The target is a type II toxin-antitoxin system RelE/ParE family toxin from Bacillota.

Target sequence: MMDTFSVVFYETLSGDKPAKVFLNELSDKQRAKTIRDLKILELYGNRLREPQSKYLEEGIYELRTKQGSNISSILYFFFVGKCIVLTNGFVKKSMKTPKDAITLAVKYKKDYIERYR

Starting nanobody (VHH), numbered sequentially along the chain: QVQLVESGGGLVQAGGSLRLSCAASRSIFGISLMGWYRQAPGKQRELVADILRSGFTVYADSVKGRFTIARDNAKNTAYLQMNSLKPEDTAVYYCNAIRMDGRIEELWGQGTQVTVSS

Predicted structure:
């Protein structure tokens, strides 16, 4: 398939990868499911729709992984060259996406674009 | 360059056992998930078993109690012990790994034939 995307972790200037750190903090069950959902994101890219993916604002999307009653989310954006950049993640406490998480994702997106334009 | 090397396939009588091995090269870091998929003629490729670096495992219902997956993290190697084999287990078995370093990368082996005669 010619439409496969590359999925990368955003890396801060200090070398941290916030989305990767988040993945490593999940329970084994949630982490395994999230890894499989990231494979699906790689395959489908911008064709992935609700309920797995939701557009939020400022080019930030949310990948949702449900495991039983638990929902974890990874935020991401699209970059040139069929690239998906994972910015950060959180465990959902409610149906609403936390404003702070979105603000952080937008900050990371801007930093990434500045460094790799 | 990322390489997965499989071994252990073959022909076996129903009720018999086989052990598959899959090794990733020593220069590969960040392998988070390893496992096997299988594909029988005319069917879709399906998950058989996988295992996280932590040792957490997932099995297809059709193989639970008969197959056991294990991994050696130091060798980047996964093993699939297949007991009580049935003709329905006949398929090409593919090793799969998910590398998570700076990017997410899916790796596949070339496949090994497992044939279970009745």
């Amino acid at each position: 398939m010619m439409d496969t995307f590359s999925v990368v972790f955003y890396e801060t200037l200090s070398g941290d990868k916030p989305a990767k750190v988040f993945l490593n903090e999940l329970s084994d069950k949630q982490r395994a499911k999230t890894i499989r959902d990231l494979k699906i994101l790689e395959l489908y890219g911008n064709r992935l729709r609700e309920p797995q993916s939701k557009y939020l604002e400022e080019g930030i999307y949310e990948l949702r992984t449900k495991q039983g009653s638990n929902i974890s989310s990874i935020l991401y954006f699209f970059f040139v060259g069929k690239c998906i950049v994972l910015t950060n993640g959180f465990v959902k406490k409610s149906m609403k996406t936390p404003k702070d998480a979105i603000t952080l994702a937008v900050k990371y997106k801007k930093d990434y674009i500045e460094r790799y334009r | 360059q990322v390489q997965l090397v499989e071994s252990g396939g073959g022909l076996v009588q129903a009720g018999g056992s086989l052990r598959l091995s899959c090794a990733a090269s020593r220069s590969i870091f960040g392998i988070s998930l390893m496992g096997w998929y299988r594909q029988a003629p005319g069917k879709q490729r399906e998950l058989v078993a996988d295992i996280l670096r932590s040792g957490f495992t997932v099995y297809a219902d059709s193989v639970k109690g008969r197959f056991t997956i294990a991994r050696d993290n130091a060798k980047n190697t996964a093993y699939l012990q297949m007991n009580s084999l049935k003709p329905e287990d006949t398929a090409v078995y593919y090793c799969n790994a998910i590398r998570m370093d700076g990017r997410i990368e899916e790796l596949w082996g070339q496949g090994t034939q497992v044939t279970v005669s009745s």

Every structure and every effect on binding described here is a computational prediction, not a measurement.

The first step, E106Y in the binder's CDR3, makes predicted affinity fall sharply. Glu106 forms a salt bridge with the target's Lys39. Tyrosine still lies against Lys39, and also reaches the target's Glu42 and hydrogen-bonds to its Leu38 backbone, but these additions apparently cannot replace the charge pair.

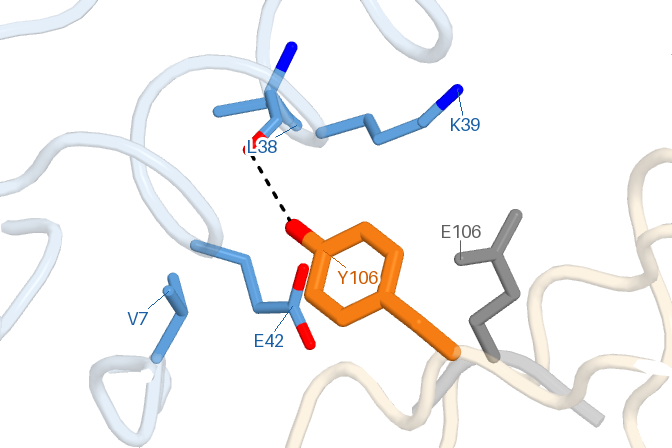
E106Y beside target Val7, Leu38, Lys39 and Glu42, with the old side chain gray, the new one orange and target residues blue. Dashes in these pictures mark polar contacts in a single prediction; the text follows the consensus of the predictions, so the two can differ.

Combining V58N in CDR2 with D101L in CDR3 is predicted to be neutral, and the parent sequence, the best design so far, stays as it is. Position 58 only grazes the target's Arg36 with either side chain. Leu101 gains a backbone hydrogen bond to target Lys20 and binder Asn96 bonds to target Lys39, while binder Ile104 loses contact with target Leu38, so gains and losses may cancel.

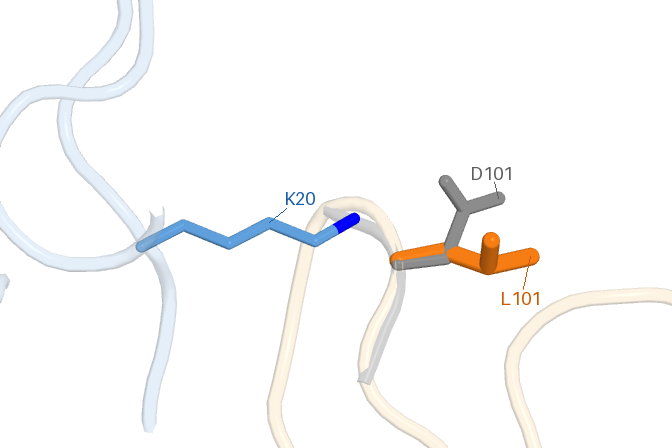
D101L beside target Lys20.

With R103N in CDR3, the modelled interaction gets much weaker. Arg103 hydrogen-bonds to Ser6 and rests on Val8, both in a target strand, and asparagine keeps only the Val8 contact. The backbone bond between binder Gly102 and target Phe9 also disappears, suggesting that arginine helps hold the loop along this strand.

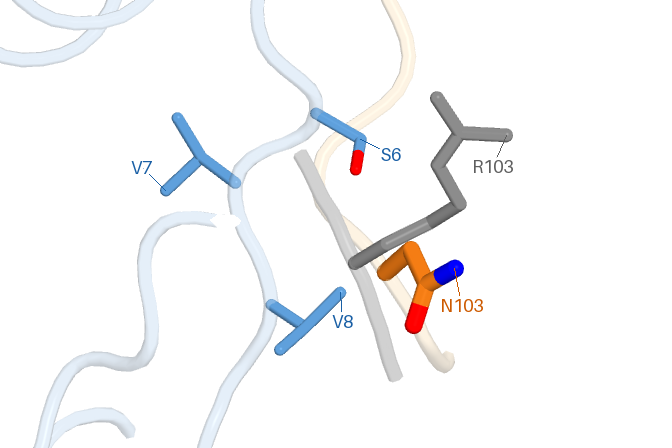
R103N with target Ser6, Val7 and Val8.

L52S, in CDR2, is predicted to be deleterious. Leucine covers Asp28 and Ala32 on a target helix, whereas serine hydrogen-bonds to Asp28. Neighbouring contacts shift, with binder Leu33 touching more of the helix and binder Phe56 leaving Asp28. A small polar group seems a poor substitute for leucine's nonpolar surface.

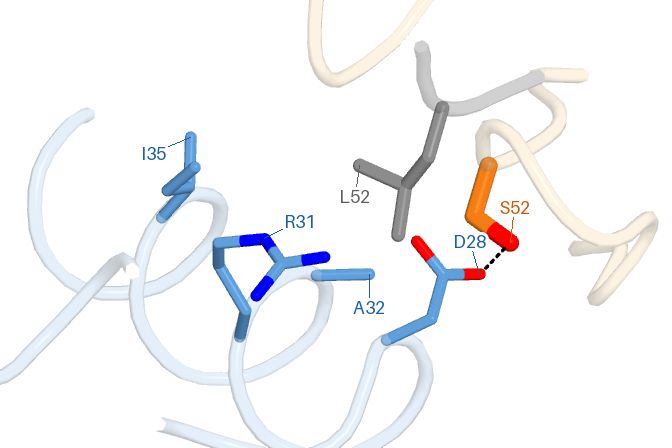
L52S with target Asp28, Arg31, Ala32 and Ile35.

The next step pairs F56M in CDR2 with N96S in CDR3, and the result is expected to be a far weaker binder. In the parent sequence, Phe56 spans the target's Asp28, Lys29 and Ala32, while Asn96 hardly reaches its Lys39. The variant cannot be placed reliably on the target. Losing the broad aromatic ring is a plausible cause, though the two changes are not separated.

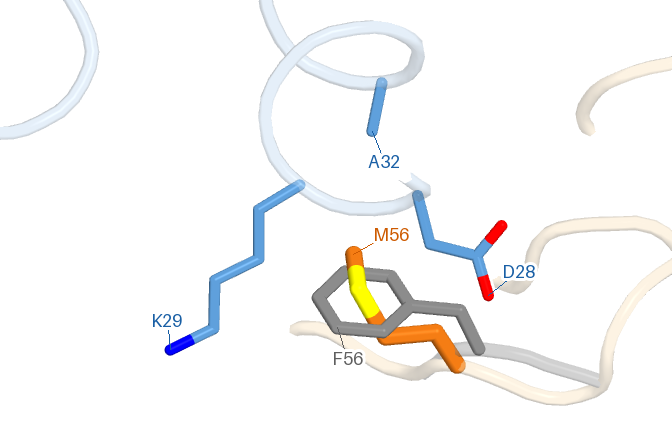
F56M with target Asp28, Lys29 and Ala32.

G102D in CDR3 raises predicted affinity and enters the parent sequence. Aspartate preserves the backbone pairing with target Phe9, and the binder's neighbouring Asp101 gains a salt bridge to target Lys20, although binder Glu106 loses its packing against target Lys39. The benefit may come from a better-positioned loop and extra negative charge near the target's Lys17 and Lys20.

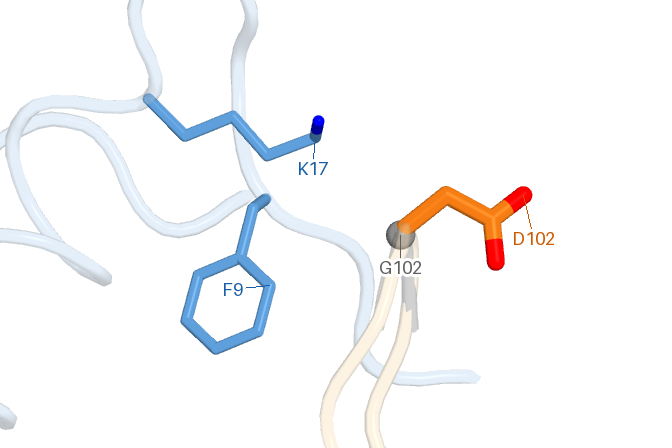
G102D with target Phe9 and Lys17.

When S54D in CDR2 is tried with D101G in CDR3, predicted affinity falls steeply. No dependable binding arrangement emerges, so only the old contacts offer clues. Ser54 hydrogen-bonds to the target's Asp28, which an aspartate would probably repel, and glycine removes the Asp101 side chain that pairs with target Lys20. Either change could be responsible.

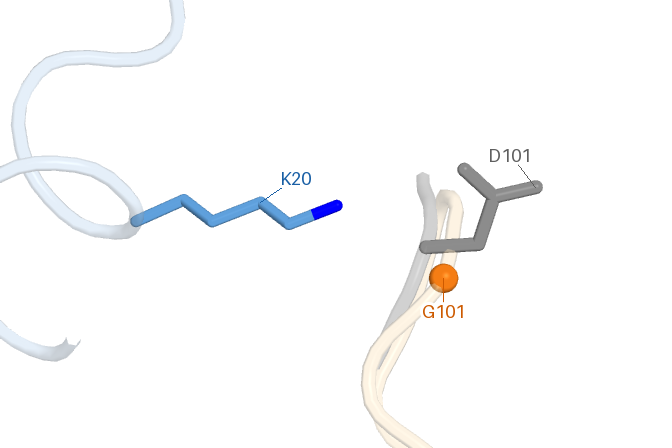
D101G beside target Lys20.

L52M in CDR2 together with N96T in CDR3 is predicted to be strongly deleterious. Methionine keeps the contact with target Ala32 but trades Asp28 for Arg31, and Thr96 loses asparagine's marginal contact with target Lys39. An unfavourable approach between binder Glu106 and target Glu42 also goes away, so the contacts do not account for the size of the drop.

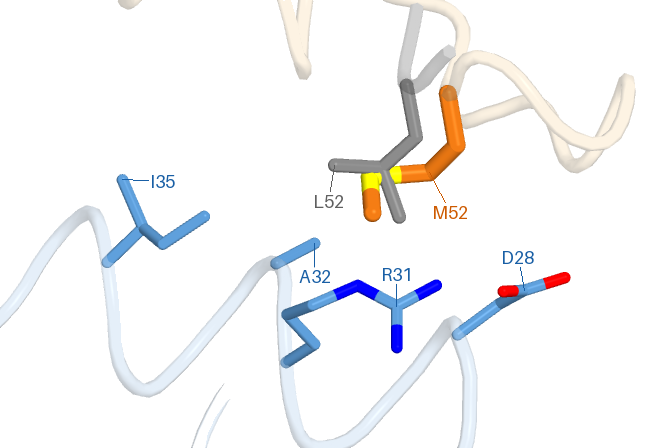
L52M with target Asp28, Arg31, Ala32 and Ile35.

The CDR3 change I98W greatly weakens the modelled interaction. Isoleucine fits against Ile35 and Lys39 on the target helix, while the tryptophan variant has no well-defined placement. The large ring probably needs more room than this site offers.

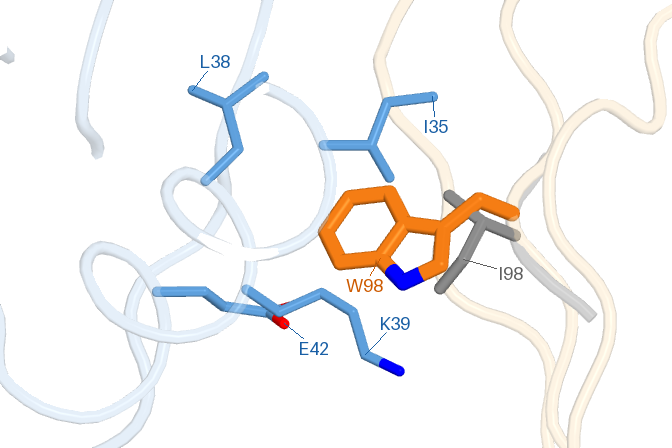
I98W with target Ile35, Leu38, Lys39 and Glu42.

With I98V and I104L, both in CDR3, predicted affinity rises, and the pair is carried forward. Val98 still touches the target's Ile35 and Lys39. Leu104 keeps the backbone bond to target Val7 and the packing against Val7 and Leu38, but exchanges Phe9 for Glu42. Binder Glu106 also settles back against Lys39. A better fit of similarly nonpolar side chains is a likely explanation, though neither change can be credited alone.

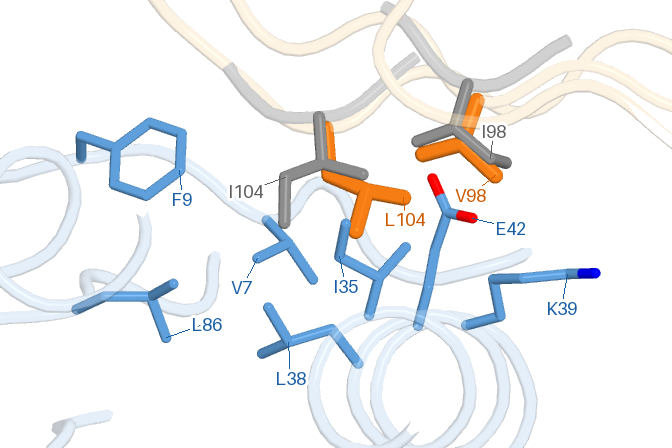
I98V and I104L amid target Val7, Phe9, Ile35, Leu38, Lys39 and Glu42.

Making D50N and S54L in CDR2 gives what is expected to be a much weaker binder. Asparagine lacks the charge that Asp50 uses to pair with target Arg36, and leucine lacks the hydroxyl that Ser54 offers to target Asp28. The resulting complex is too uncertain to read, and either polar contact may be the important loss.

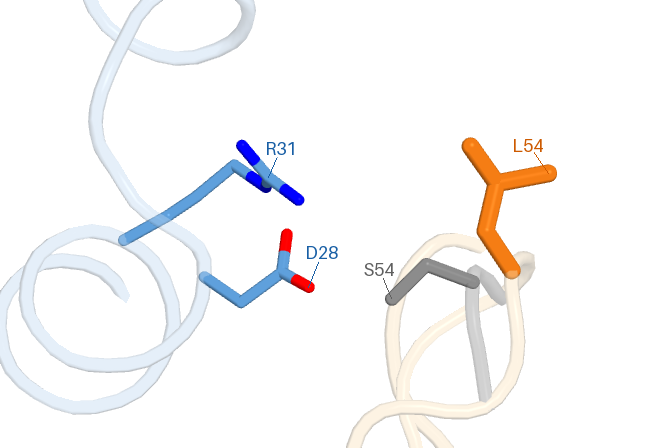
S54L with target Asp28 and Arg31.

R103P in CDR3 lowers predicted affinity drastically. The binder sits differently on the target, and proline makes no lasting contact in place of arginine's with target Ser6 and Val8. Proline also restricts the backbone, which may disturb the strand pairing on either side of it.

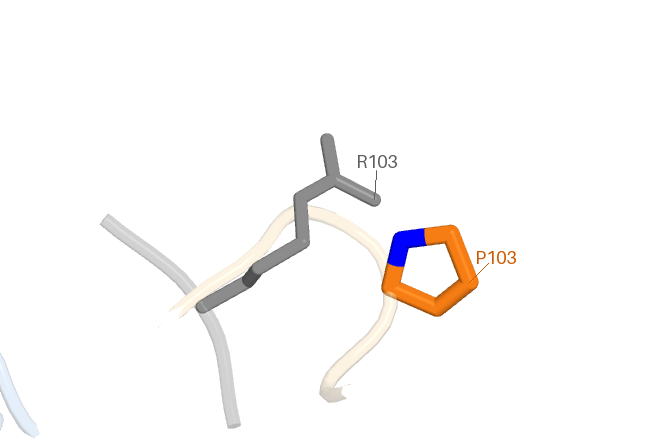
R103P, with the old binder laid onto the new pose and no target residue close enough to draw.

The step combining L33K in CDR1 and L52F in CDR2 makes the modelled interaction far weaker. The leucines lie on the target helix, Leu33 against Ile35 and Leu52 against Asp28 and Ala32. In the variant the binder relocates, putting Lys33 on target Val8 and Phe52 on target Phe79 and Cys83. Added charge, added bulk or both may be incompatible with the original site.

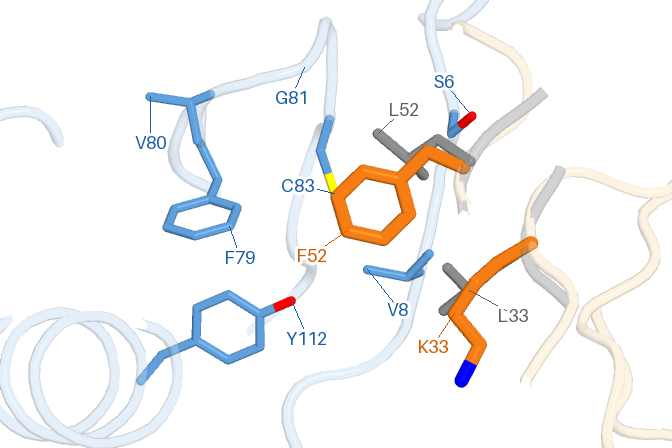
L33K and L52F near target Val8, Phe79 and Cys83, with the old binder laid onto the new pose.

R53D in CDR2 with D101E in CDR3 is predicted to be beneficial, and both join the parent sequence. Arg53 has no stable partner, whereas Asp53 forms a salt bridge with the target's Arg31, which binder Leu52 now touches too. Asp101 has by this point only a backbone bond to target Lys20, and the longer glutamate adds a salt bridge. Binder Met100 also bonds to Lys20 through its backbone. Both changes match acidic groups to basic ones, but their separate contributions are unknown.

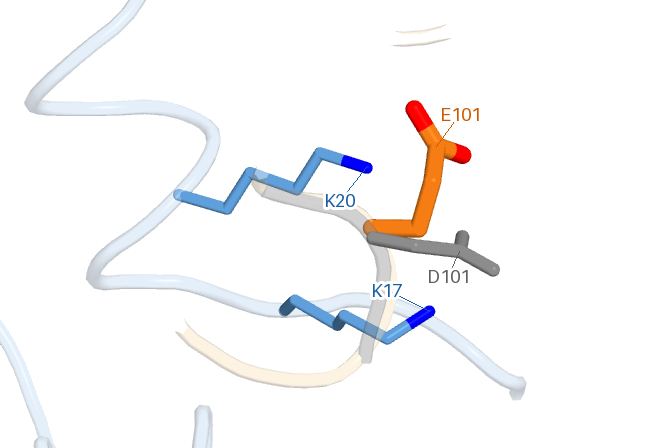
D101E with target Lys17 and Lys20.

L52I and F56Y in CDR2 leave predicted affinity about the same and are not kept. Isoleucine holds on to the target's Asp28 and Ala32 while giving up Arg31, and tyrosine covers the same residues as phenylalanine. Preserving a branched aliphatic group and an aromatic ring appears sufficient here.

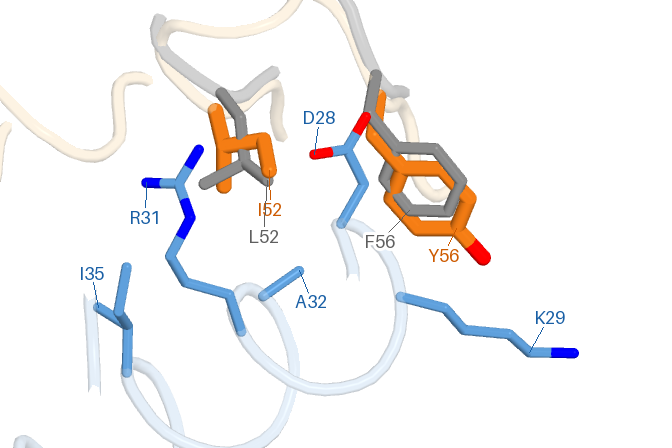
L52I and F56Y with target Asp28, Lys29, Arg31, Ala32 and Ile35.

After L52M in CDR2 and D102E in CDR3, the modelled interaction gets weaker. Methionine again leaves the target's Asp28, this time lying against Arg31, Ala32 and Ile35. Glu102 retains the backbone pairing with target Phe9 but lacks the salt bridge to target Lys17 that Asp102 makes in the current parent sequence. Binder Met100 also loses its bond to target Lys20. Either substitution could contribute to the decline.

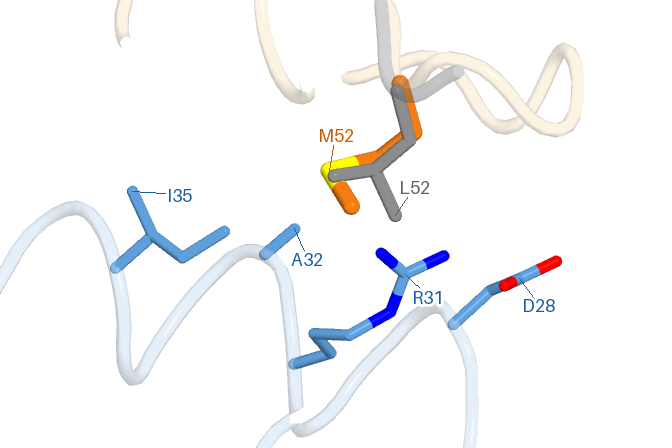
L52M beside target Asp28, Arg31, Ala32 and Ile35.

The CDR2 pair S54T and F56I is predicted to be deleterious. Threonine keeps the hydrogen bond to target Asp28 and adds some packing there, but Ile56 reaches only Asp28, losing Lys29 and Ala32. The bond from binder Met100 to target Lys20 is again absent. Reduced coverage of the helix is a reasonable explanation, although F56I is not tested alone.

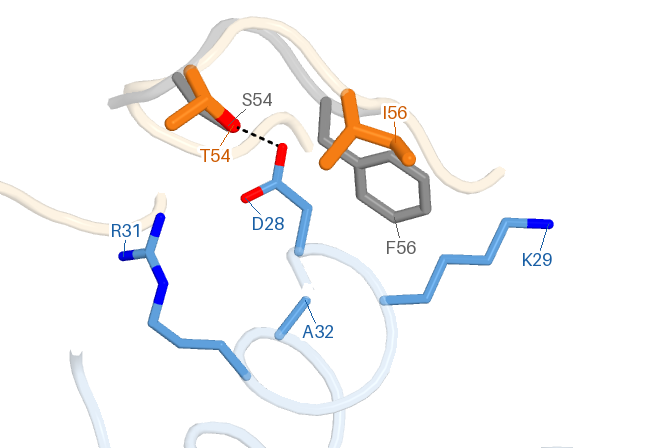
S54T and F56I with target Asp28, Lys29, Arg31 and Ala32.

With D53A and S54M in CDR2, predicted affinity falls. Neither new side chain engages the target consistently, so the salt bridge to its Arg31 and the hydrogen bond to its Asp28 both vanish, and binder Leu52 loses Arg31 as well. This charged end of the helix seems to prefer polar partners.

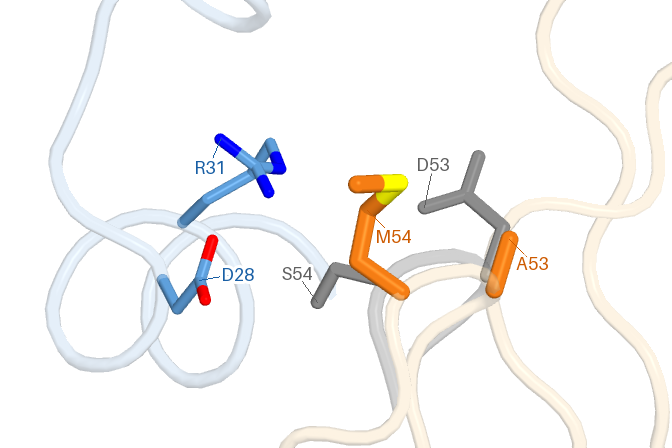
D53A and S54M with target Asp28 and Arg31.

The best design overall carries R53D, I98V, D101E, G102D and I104L. It is expected to be a much stronger binder than the starting nanobody, and its interface is predicted with confidence.

Final sequence: QVQLVESGGGLVQAGGSLRLSCAASRSIFGISLMGWYRQAPGKQRELVADILDSGFTVYADSVKGRFTIARDNAKNTAYLQMNSLKPEDTAVYYCNAVRMEDRLEELWGQGTQVTVSS

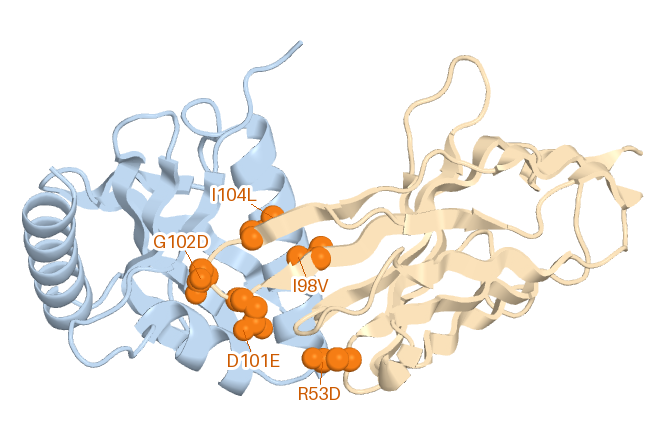
The final complex, with the target pale blue, the binder pale orange and side chains that differ from the start as orange spheres.

The predictions favour a binder that runs CDR3 along the target's Ser6 to Phe9 strand while covering the helix from Asp28 to Glu42. Binder positions 102 and 104 supply the backbone pairing, and Arg103 between them is preferred to both replacements tried. The binder's nonpolar contact comes from Leu33, Met100, modest aliphatic side chains at 98 and 104, leucine or isoleucine at 52, and an aromatic ring at 56.

Around that core, they favour acidic binder residues facing basic target ones: Asp50 with Arg36, Asp53 with Arg31, Glu101 with Lys20, Asp102 with Lys17, and Glu106 with Lys39, which also hydrogen-bonds to the binder's Tyr37 and Asn96. The target's Asp28 appears best served by a small hydroxyl side chain at 54. Tryptophan at 98, serine at 52, asparagine or proline at 103 and tyrosine at 106 are each disfavoured on their own. On the less certain evidence of paired changes, the predictions also argue against methionine or phenylalanine at 52, lysine at 33, losing the ring at 56, and removing the polar partners of the target's charged residues.